Engineering a nanobody against a bacterial pyrophosphokinase

The target is 2-amino-4-hydroxy-6-hydroxymethyldihydropteridine pyrophosphokinase: MERVFIAIGSNKGRRSDNVIDALRKMERGIAIRKVSPFFTTPPAEGAKGGVFINGAIEGVTSLSPDKLLLFLHGIEKSMGREFPHKIGDERTIDLDIIFYGNRIIKTETLTIPHHRYRTRNFMVFPLYEIAPDISDPETGETISDIYLRLVKNGNY

The starting binder is a nanobody: QVQLVESGGGLVQAGDSLRLSCAASGRTFLLPTMGWFRQAPGKERERVASIHLIEGPTDYADSVKGRFTISRDNAKRTLYLQMNTLKPEDTAVYYCAATDIFKNKYWGQGTQVTVSS

Co-folded model of the target and the binder:
Amino acid sequence: MERVFIAIGSNKGRRSDNVIDALRKMERGIAIRKVSPFFTTPPAEGAKGGVFINGAIEGVTSLSPDKLLLFLHGIEKSMGREFPHKIGDERTIDLDIIFYGNRIIKTETLTIPHHRYRTRNFMVFPLYEIAPDISDPETGETISDIYLRLVKNGNY
Amino acid sequence: QVQLVESGGGLVQAGDSLRLSCAASGRTFLLPTMGWFRQAPGKERERVASIHLIEGPTDYADSVKGRFTISRDNAKRTLYLQMNTLKPEDTAVYYCAATDIFKNKYWGQGTQVTVSS
């Protein structure tokens, strides 16, 4: 069983319903321990659609990193089918692995810790709310350290 | 399993304020909706206010709009109802309620609020 942190985002349709549905589906493979508050954020660079809501969860899973990735992709795909006729182009749900225990994984299909999370307030701010004291296994920084750097630089 | 425990009820005079608290325990991370209901003697239970944990409007019964405020403290896992300008008609047992992501509903035991004129 490994401790995992998953980022959640939605900018399409009934965003809170999408998040609730994703949480329900994630319970099939992840024992959820914490859910952050959700933040309204503008679309990320190059993202289409409206305003996002973003949050994160902490959970425990017995799935390997590759199986966890496939599991989360399966959820994303299934939820695209549930809403296609309403809004064709936007993201119903985004699920990203931020951490998998203390592991550092860099393969063609999977990068853990998430390769861009340290510069993304929509990932760091939810993590700060639920796990400010955990350390990035690659850099040794805590989430609090990363949060404070983003706030100091005006990224909030 | 989720448990909800209300507190803060009591006897007050018309025009007074009172703050109800609802302490949530257990798997509270999976409660996208929480709210307050009340039941006066001989009447059906009615919704007073509701709040969404993720995103969505706060909602109030017409009879309390402008006087009551629902709020939540994520860190303390506590739901509040600030009740201002209380009237005798607000006399009831007040219940905290929540719905989880699996649509299971949870209720507290209730706390009595009595407003004398």
């Amino acid at each position: 069983m490994e401790r995992v942190f998953i980022a959640i985002g939605s900018n399409k349709g009934r965003r809170s319903d999408n998040v609730i549905d994703a949480l329900r589906k994630m319970e099939r493979g992840i024992a959820i321990r914490k859910v952050s508050p959700f933040f309204t954020t503008p679309p990320a660079e190059g993202a289409k659609g409206g305003v996002f809501i973003n949050g994160a969860i902490e959970g425990v899973t017995s799935l390997s990193p590759d199986k966890l990735l496939l599991f989360l992709h399966g959820i994303e795909k299934s939820m695209g089918r549930e809403f296609p006729h309403k809004i064709g182009d936007e993201r119903t749900i985004d699920l990203d692995i931020i951490f998998y225990g203390n592991r550092i994984i860099k393969t063609e299909t999977l990068t853990i810790p998430h390769h861009r999370y340290r510069t993304r307030n929509f990932m760091v701010f939810p993590l700060y709310e639920i796990a400010p004291d955990i350390s990035d296994p690659e850099t040794g920084e805590t989430i609090s350290d990363i949060y404070l750097r983003l706030v100091k630089n005006g990224n909030y | 399993q989720v448990q909800l425990v209300e507190s803060g009820g009591g006897l007050v005079q018309a025009g007074d304020s009172l703050r109800l608290s609802c302490a949530a325990s257990g798997r509270t991370f999976l409660l996208p909706t929480m709210g307050w209901f009340r039941q006066a003697p001989g009447k059906e239970r009615e919704r007073v206010a509701s709040i969404h944990l993720i995103e969505g409007p706060t909602d109030y019964a017409d009879s309390v709009k402008g006087r009551f405020t629902i709020s939540r403290d994520n860190a303390k896992r506590t739901l509040y109802l600030q009740m201002n300008t209380l009237k005798p008609e607000d006399t009831a047992v007040y219940y905290c309620a929540a719905t989880d992501i699996f649509k299971n509903k949870y209720w507290g035991q209730g706390t009595q609020v009595t407003v004398s004129s």

Residues are numbered sequentially along each chain, not by an antibody scheme, and belong to the binder unless labelled as the target's. All structures and binding effects described here are computed, not measured.

The site spans a target helix (Ser16, Val19, Ile20, Leu23, Arg24, Glu27), neighbouring strands (Ile32 to Val35, Ile53) and the loop residue Phe38. It is largely hydrophobic, with charges around it. The nanobody meets it with CDR1 (Arg27, Phe29, Leu30, Pro32), CDR2 (Ile54, Glu55) and CDR3 (Ile101, Phe102).

The first mutant changes Arg27 to Asn, Phe29 to Ala and Leu30 to Glu. Arg27 forms a salt bridge with target Glu27, Phe29 lies against target Arg33, Lys34 and Val35, and Leu30 against target Ile32. Carrying these mutations, the binder forms a weaker predicted interaction than the starting design. No reliable pose emerges, plausibly because CDR1 loses a charge pair and much of its nonpolar surface together.

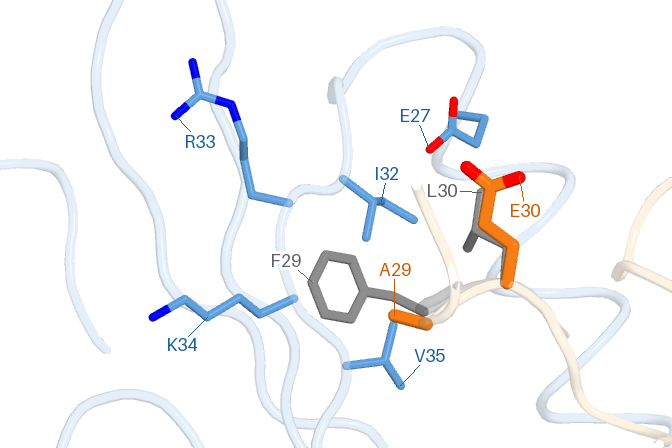
Phe29 to Ala and Leu30 to Glu, laid onto the earlier pose near target Glu27 and Ile32 to Val35, with old side chains gray, new ones orange and target residues blue. Throughout, dashed lines are the polar contacts of just the one model drawn; some don't hold up in repeat predictions, and the text doesn't count them.

The second combines Arg27 to Ile, Leu30 to Arg and Ile54 to Leu. Besides the two CDR1 contacts, this involves Ile54, which nestles among target Ser16, Val19, Ile20 and Phe38. Judged against the running best, still the starting design, its predicted hold is looser. Its placement is uncertain, and with a salt bridge gone and a charge introduced, the conservative Leu54 cannot be singled out.

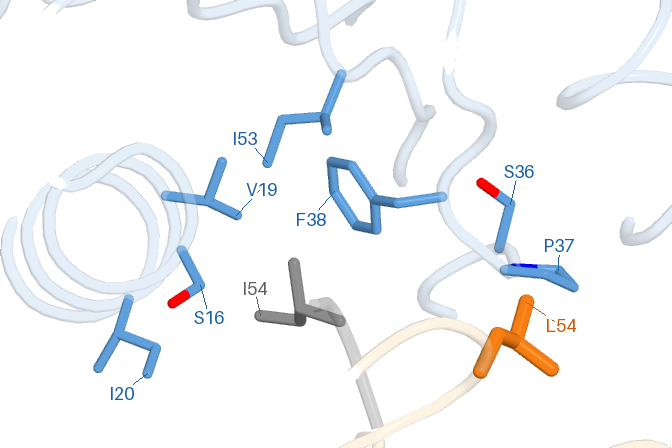
Ile54 to Leu, laid onto the earlier pose beside target Ser16, Val19, Ile20 and Phe38.

Next come Ile54 to Trp, in that same hollow, and Phe102 to Asp, where the ring rests on target Arg24 and Glu27. The mutant is predicted to bind worse and has no dependable pose. Tryptophan may be too bulky, and aspartate may be repelled by target Glu27.

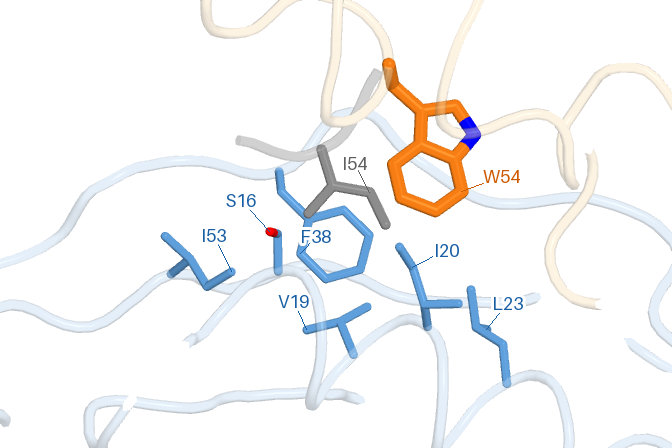
Ile54 to Trp, laid onto the earlier pose near target Val19, Ile20, Leu23 and Phe38.

Another mutant joins Ile54 to His with Ile101 to Gly and Phe102 to Gly. Ile101 packs against target Ile20, Leu23 and Arg24, with a backbone hydrogen bond to that arginine. In silico, these mutations should lower affinity. The binding geometry is unresolved, but two glycines would strip CDR3 of its contacting side chains and probably make it floppier.

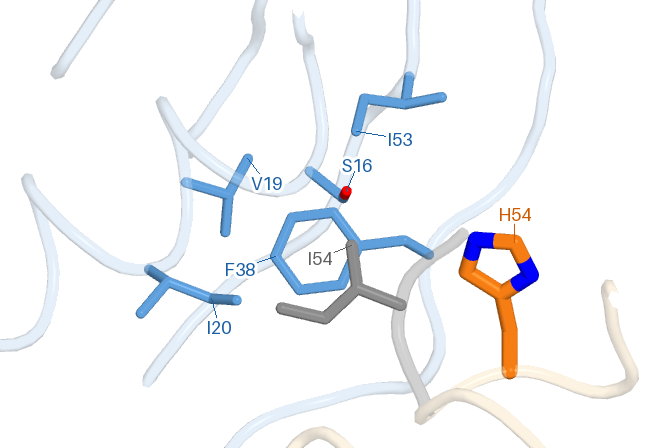
Ile54 to His, laid onto the earlier pose among target Ser16, Val19, Ile20 and Phe38.

Now His52, which has no lasting target contact, changes to Asn, and Phe102, over target Arg24 and Glu27, to Tyr. The pair leaves the nanobody a stronger predicted binder, and this becomes the running best. Tyr102 still leans on target Arg24 and now hydrogen-bonds to target Glu27. Asn52 grazes target Ser16, while Glu55 gains packing against target Arg15. A ring that adds a donor for the carboxylate is an attractive explanation, though either mutation may contribute.

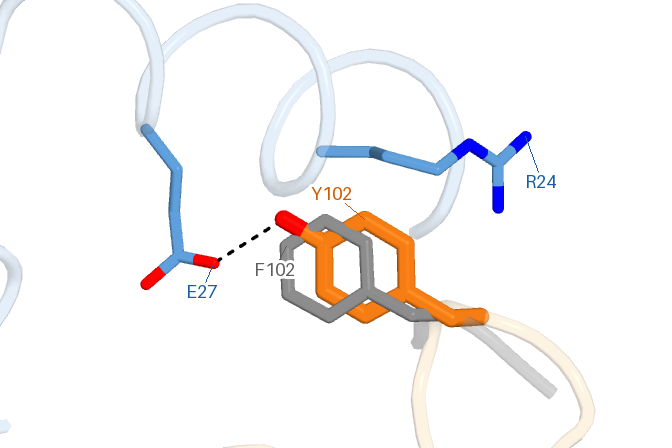
Phe102 to Tyr beside target Arg24 and Glu27.

On this background come Ile54 to Ser, Glu55 to Pro and Tyr102 to Arg. Along with the hollow and the tyrosine's contacts, this involves Glu55, which pairs with target Arg15, hydrogen-bonds to the backbone of target Ser16 and touches target Ile53. The modelled interaction is far weaker than that of the running best, with no trustworthy pose. Serine probably underfills the hollow, proline may distort CDR2, and arginine would face target Arg24.

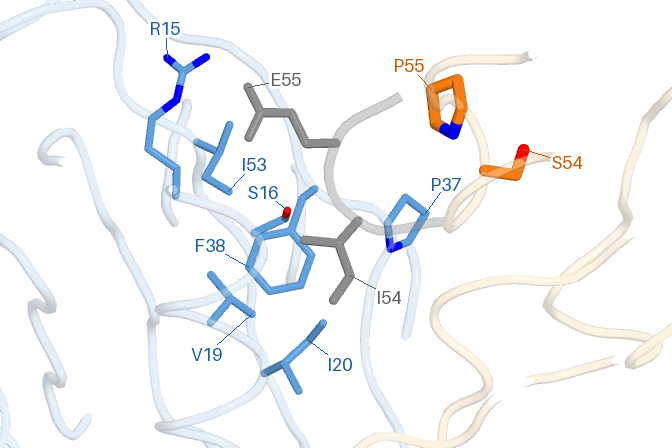
Ile54 to Ser and Glu55 to Pro, laid onto the earlier pose near target Arg15, Ser16, Phe38 and Ile53.

Arg27 to Asn is then paired with Ile101 to Trp, altering the partner of target Glu27 and the residue seated on target Ile20, Leu23 and Arg24. The predicted hold is much looser. No clear arrangement is found; an indole may crowd the helix just as the salt bridge is lost.

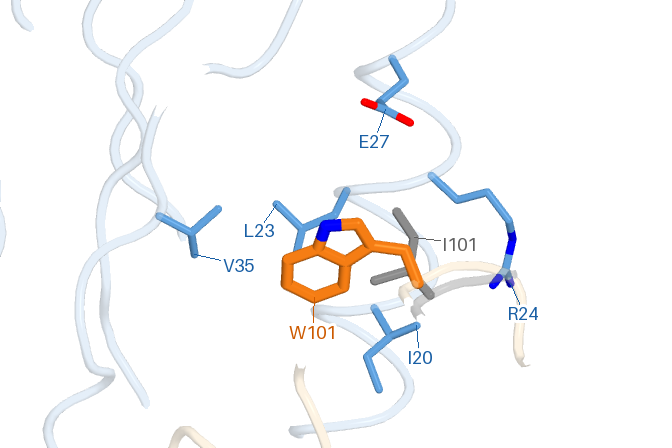
Ile101 to Trp, laid onto the earlier pose near target Ile20, Leu23 and Arg24.

The next mutations are Phe29 to Ser, Leu30 to Arg and Ile101 to Leu. In the running best, Phe29 touches target Ile32 and Arg33, Leu30 only brushes target Glu27 and Val35, and Ile101 sits on the helix. The mutant is expected to bind worse. Its pose is unsettled, and either a more polar CDR1 or altered branching at 101 could be responsible.

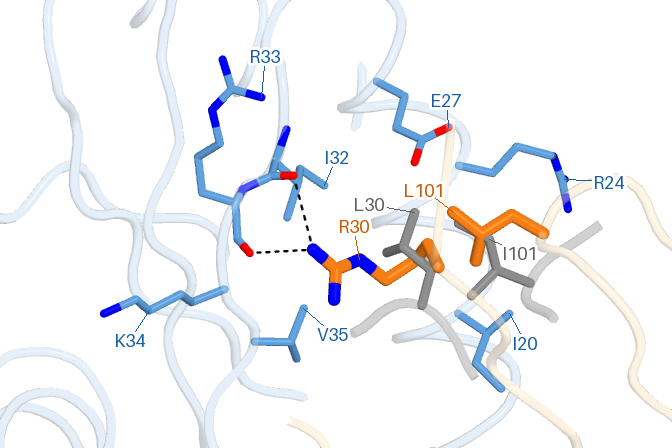
Ile101 to Leu and Leu30 to Arg, with target Ile20, Arg24, Glu27 and Ile32 to Val35.

Arg27 to Lys and Pro32 to Lys follow, replacing the partners of target Glu27 and Ile20 respectively. In silico, they should lower affinity sharply. Neither lysine can be placed with confidence. Position 27 keeps its charge, so suspicion leans toward a long, charged side chain meeting the nonpolar target Ile20.

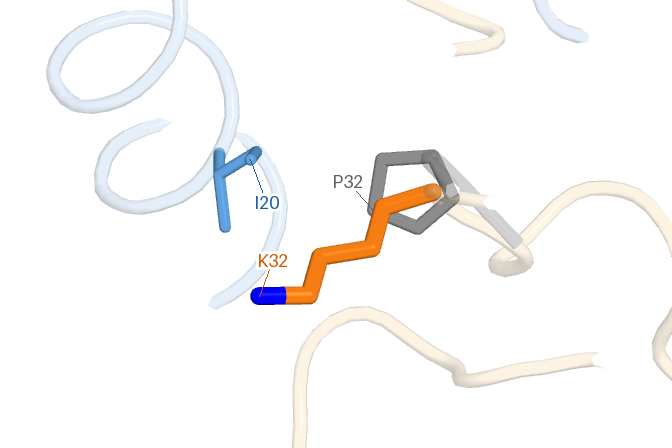
Pro32 to Lys beside target Ile20.

Phe29 to Tyr and Ile101 to Tyr change the contacts with target Ile32 and Arg33 and with target Ile20, Leu23 and Arg24. They leave a much weaker predicted binder, without a credible pose. A ring at 101 may again be too large, although the new hydroxyl at 29 could also matter.

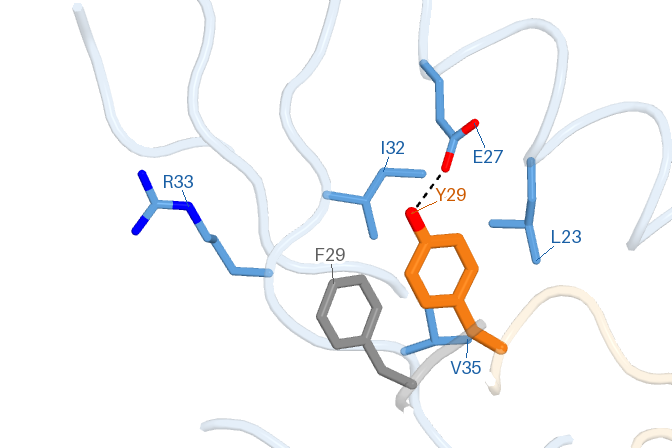
Phe29 to Tyr near target Leu23, Glu27, Ile32, Arg33 and Val35.

Arg27 to Gln and Glu55 to Asp alter the salt-bridge partners of target Glu27 and Arg15. The computed interaction is weaker than that of the running best. The complex is poorly defined, but glutamine lacks the charge for one bridge and aspartate may lack the reach for the other.

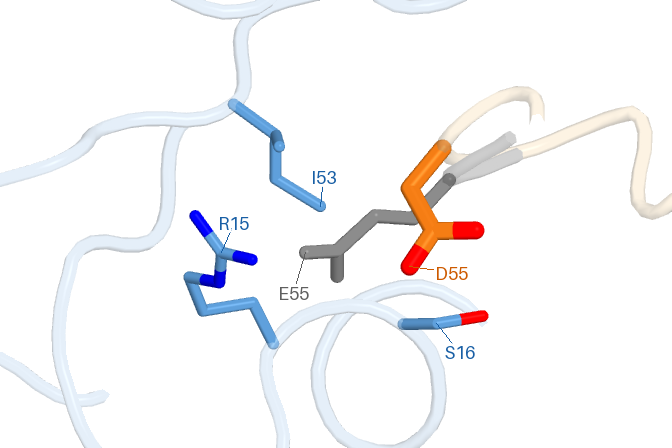
Glu55 to Asp near target Arg15, Ser16 and Ile53.

Next, Phe29 to Val replaces the ring on target Ile32 and Arg33, and Pro32 to Val the ring on target Ile20. The predicted hold is firmer, and both valines join the running best. Val29 lies along target Arg33, Lys34 and Val35, and Val32 keeps the contact with target Ile20. Leu30 now packs against target Glu27 and Ile32, while Glu55 shifts its packing from target Arg15 to Ser16 and retains its salt bridge. Compact nonpolar side chains may let CDR1 settle more snugly, though the two mutations cannot be separated.

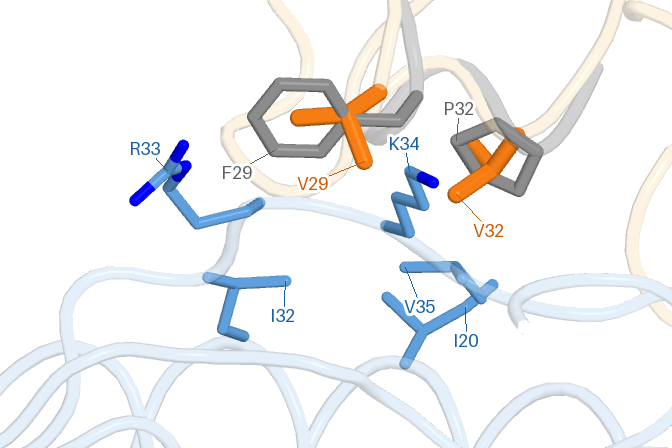
Phe29 to Val and Pro32 to Val against target Ile20 and Ile32 to Val35.

Ile54 to Phe is then combined with Tyr102 to Met. Ile54 fills its hollow and now shares a backbone hydrogen bond with target Phe38, while Tyr102 engages target Arg24 and Glu27. The mutant is predicted to bind far worse and finds no convincing orientation. Phenylalanine may overfill the hollow, and methionine offers neither ring nor hydroxyl.

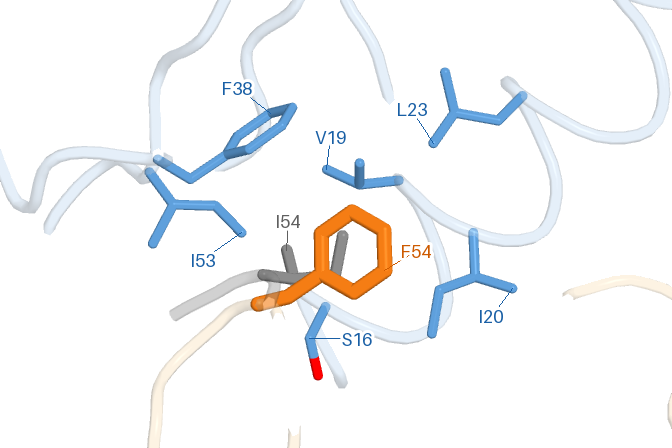
Ile54 to Phe among target Ser16, Val19, Ile20, Leu23 and Phe38.

Val32 to Pro and Tyr102 to Phe restore the original residues facing target Ile20 and target Arg24 and Glu27. With them comes Lys103 to Glu, at a position without steady contact. In silico, the set should lower affinity greatly, and no firm pose results. The hydroxyl that bonded to target Glu27 is gone, and the charge reversal might disturb CDR3, but the contacts do not explain so large a drop.

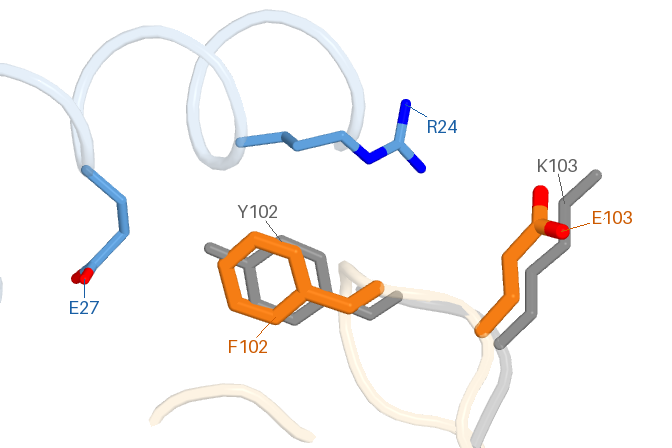
Tyr102 to Phe and Lys103 to Glu, with target Arg24 and Glu27.

Leu30 to Phe and Glu55 to Arg alter the residue on target Glu27 and Ile32 and the one engaging target Arg15, Ser16 and Ile53. They leave a far weaker predicted binder. Phe30 keeps the leucine's partners, whereas Arg55 makes no stable contact, which suggests repulsion from target Arg15 as the main cost.

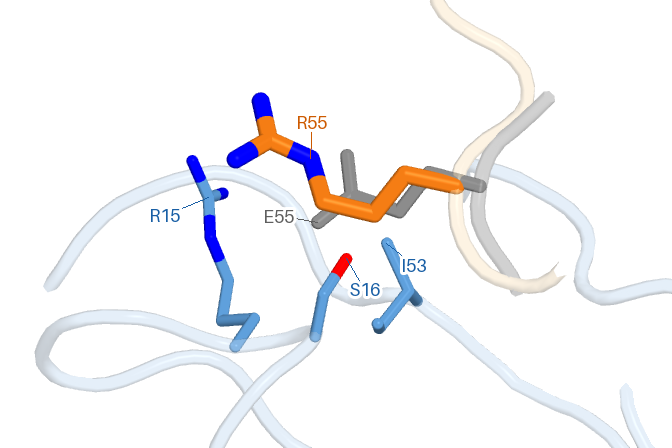
Glu55 to Arg near target Arg15, Ser16 and Ile53.

Glu55 to Leu changes that same partner of target Arg15, Ser16 and Ile53, alongside Pro57 to Thr and Asp100 to Asn, both without steady contacts. The modelled interaction is stronger, and this mutant becomes the running best. Leu55 gives up the salt bridge and hydrogen bond but still packs against target Ser16 and Ile53. Nonpolar packing may repay the loss of an exposed charge pair. Thr57 and Asn100 remain out of steady contact, yet could act through loop shape or net charge.

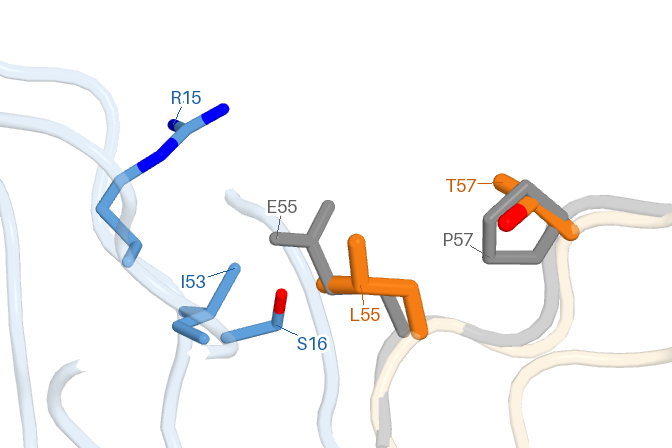
Glu55 to Leu and Pro57 to Thr, with target Arg15, Ser16 and Ile53.

This mutant is the overall best, carrying Val29, Val32, Asn52, Leu55, Thr57, Asn100 and Tyr102. It is predicted to bind far better than the starting design, with moderate confidence in its interface.

Its sequence is: QVQLVESGGGLVQAGDSLRLSCAASGRTVLLVTMGWFRQAPGKERERVASINLILGTTDYADSVKGRFTISRDNAKRTLYLQMNTLKPEDTAVYYCAATNIYKNKYWGQGTQVTVSS

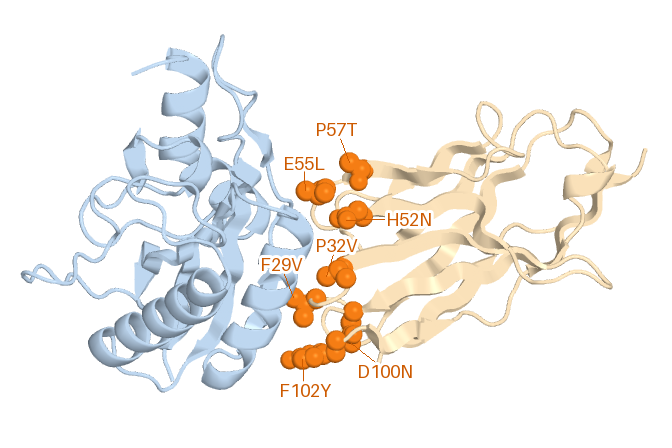
The final complex, with the target pale blue, the binder pale orange and side chains that differ from the start as orange spheres.

For this target, the predictions favor modest aliphatic side chains across the interface: Ile54 against target Ser16, Val19 and Phe38, Ile101 against target Ile20, Leu23 and Arg24, and Val32 against target Ile20. Val29 and Leu30 cover the target strand from Ile32 to Lys34, and Leu55 suits target Ser16 and Ile53 without needing a charge. At 102 they favor tyrosine, which can both rest on target Arg24 and hydrogen-bond to target Glu27. Arg27 is prudent to keep, since every mutant replacing it fares worse, although its salt bridge is not among the final contacts.

The predictions disfavor aromatic or very small residues at 54 and 101, charges at 30 and 32, and a positive charge at 55. Because every mutant changes several positions, these preferences are inferences from combinations.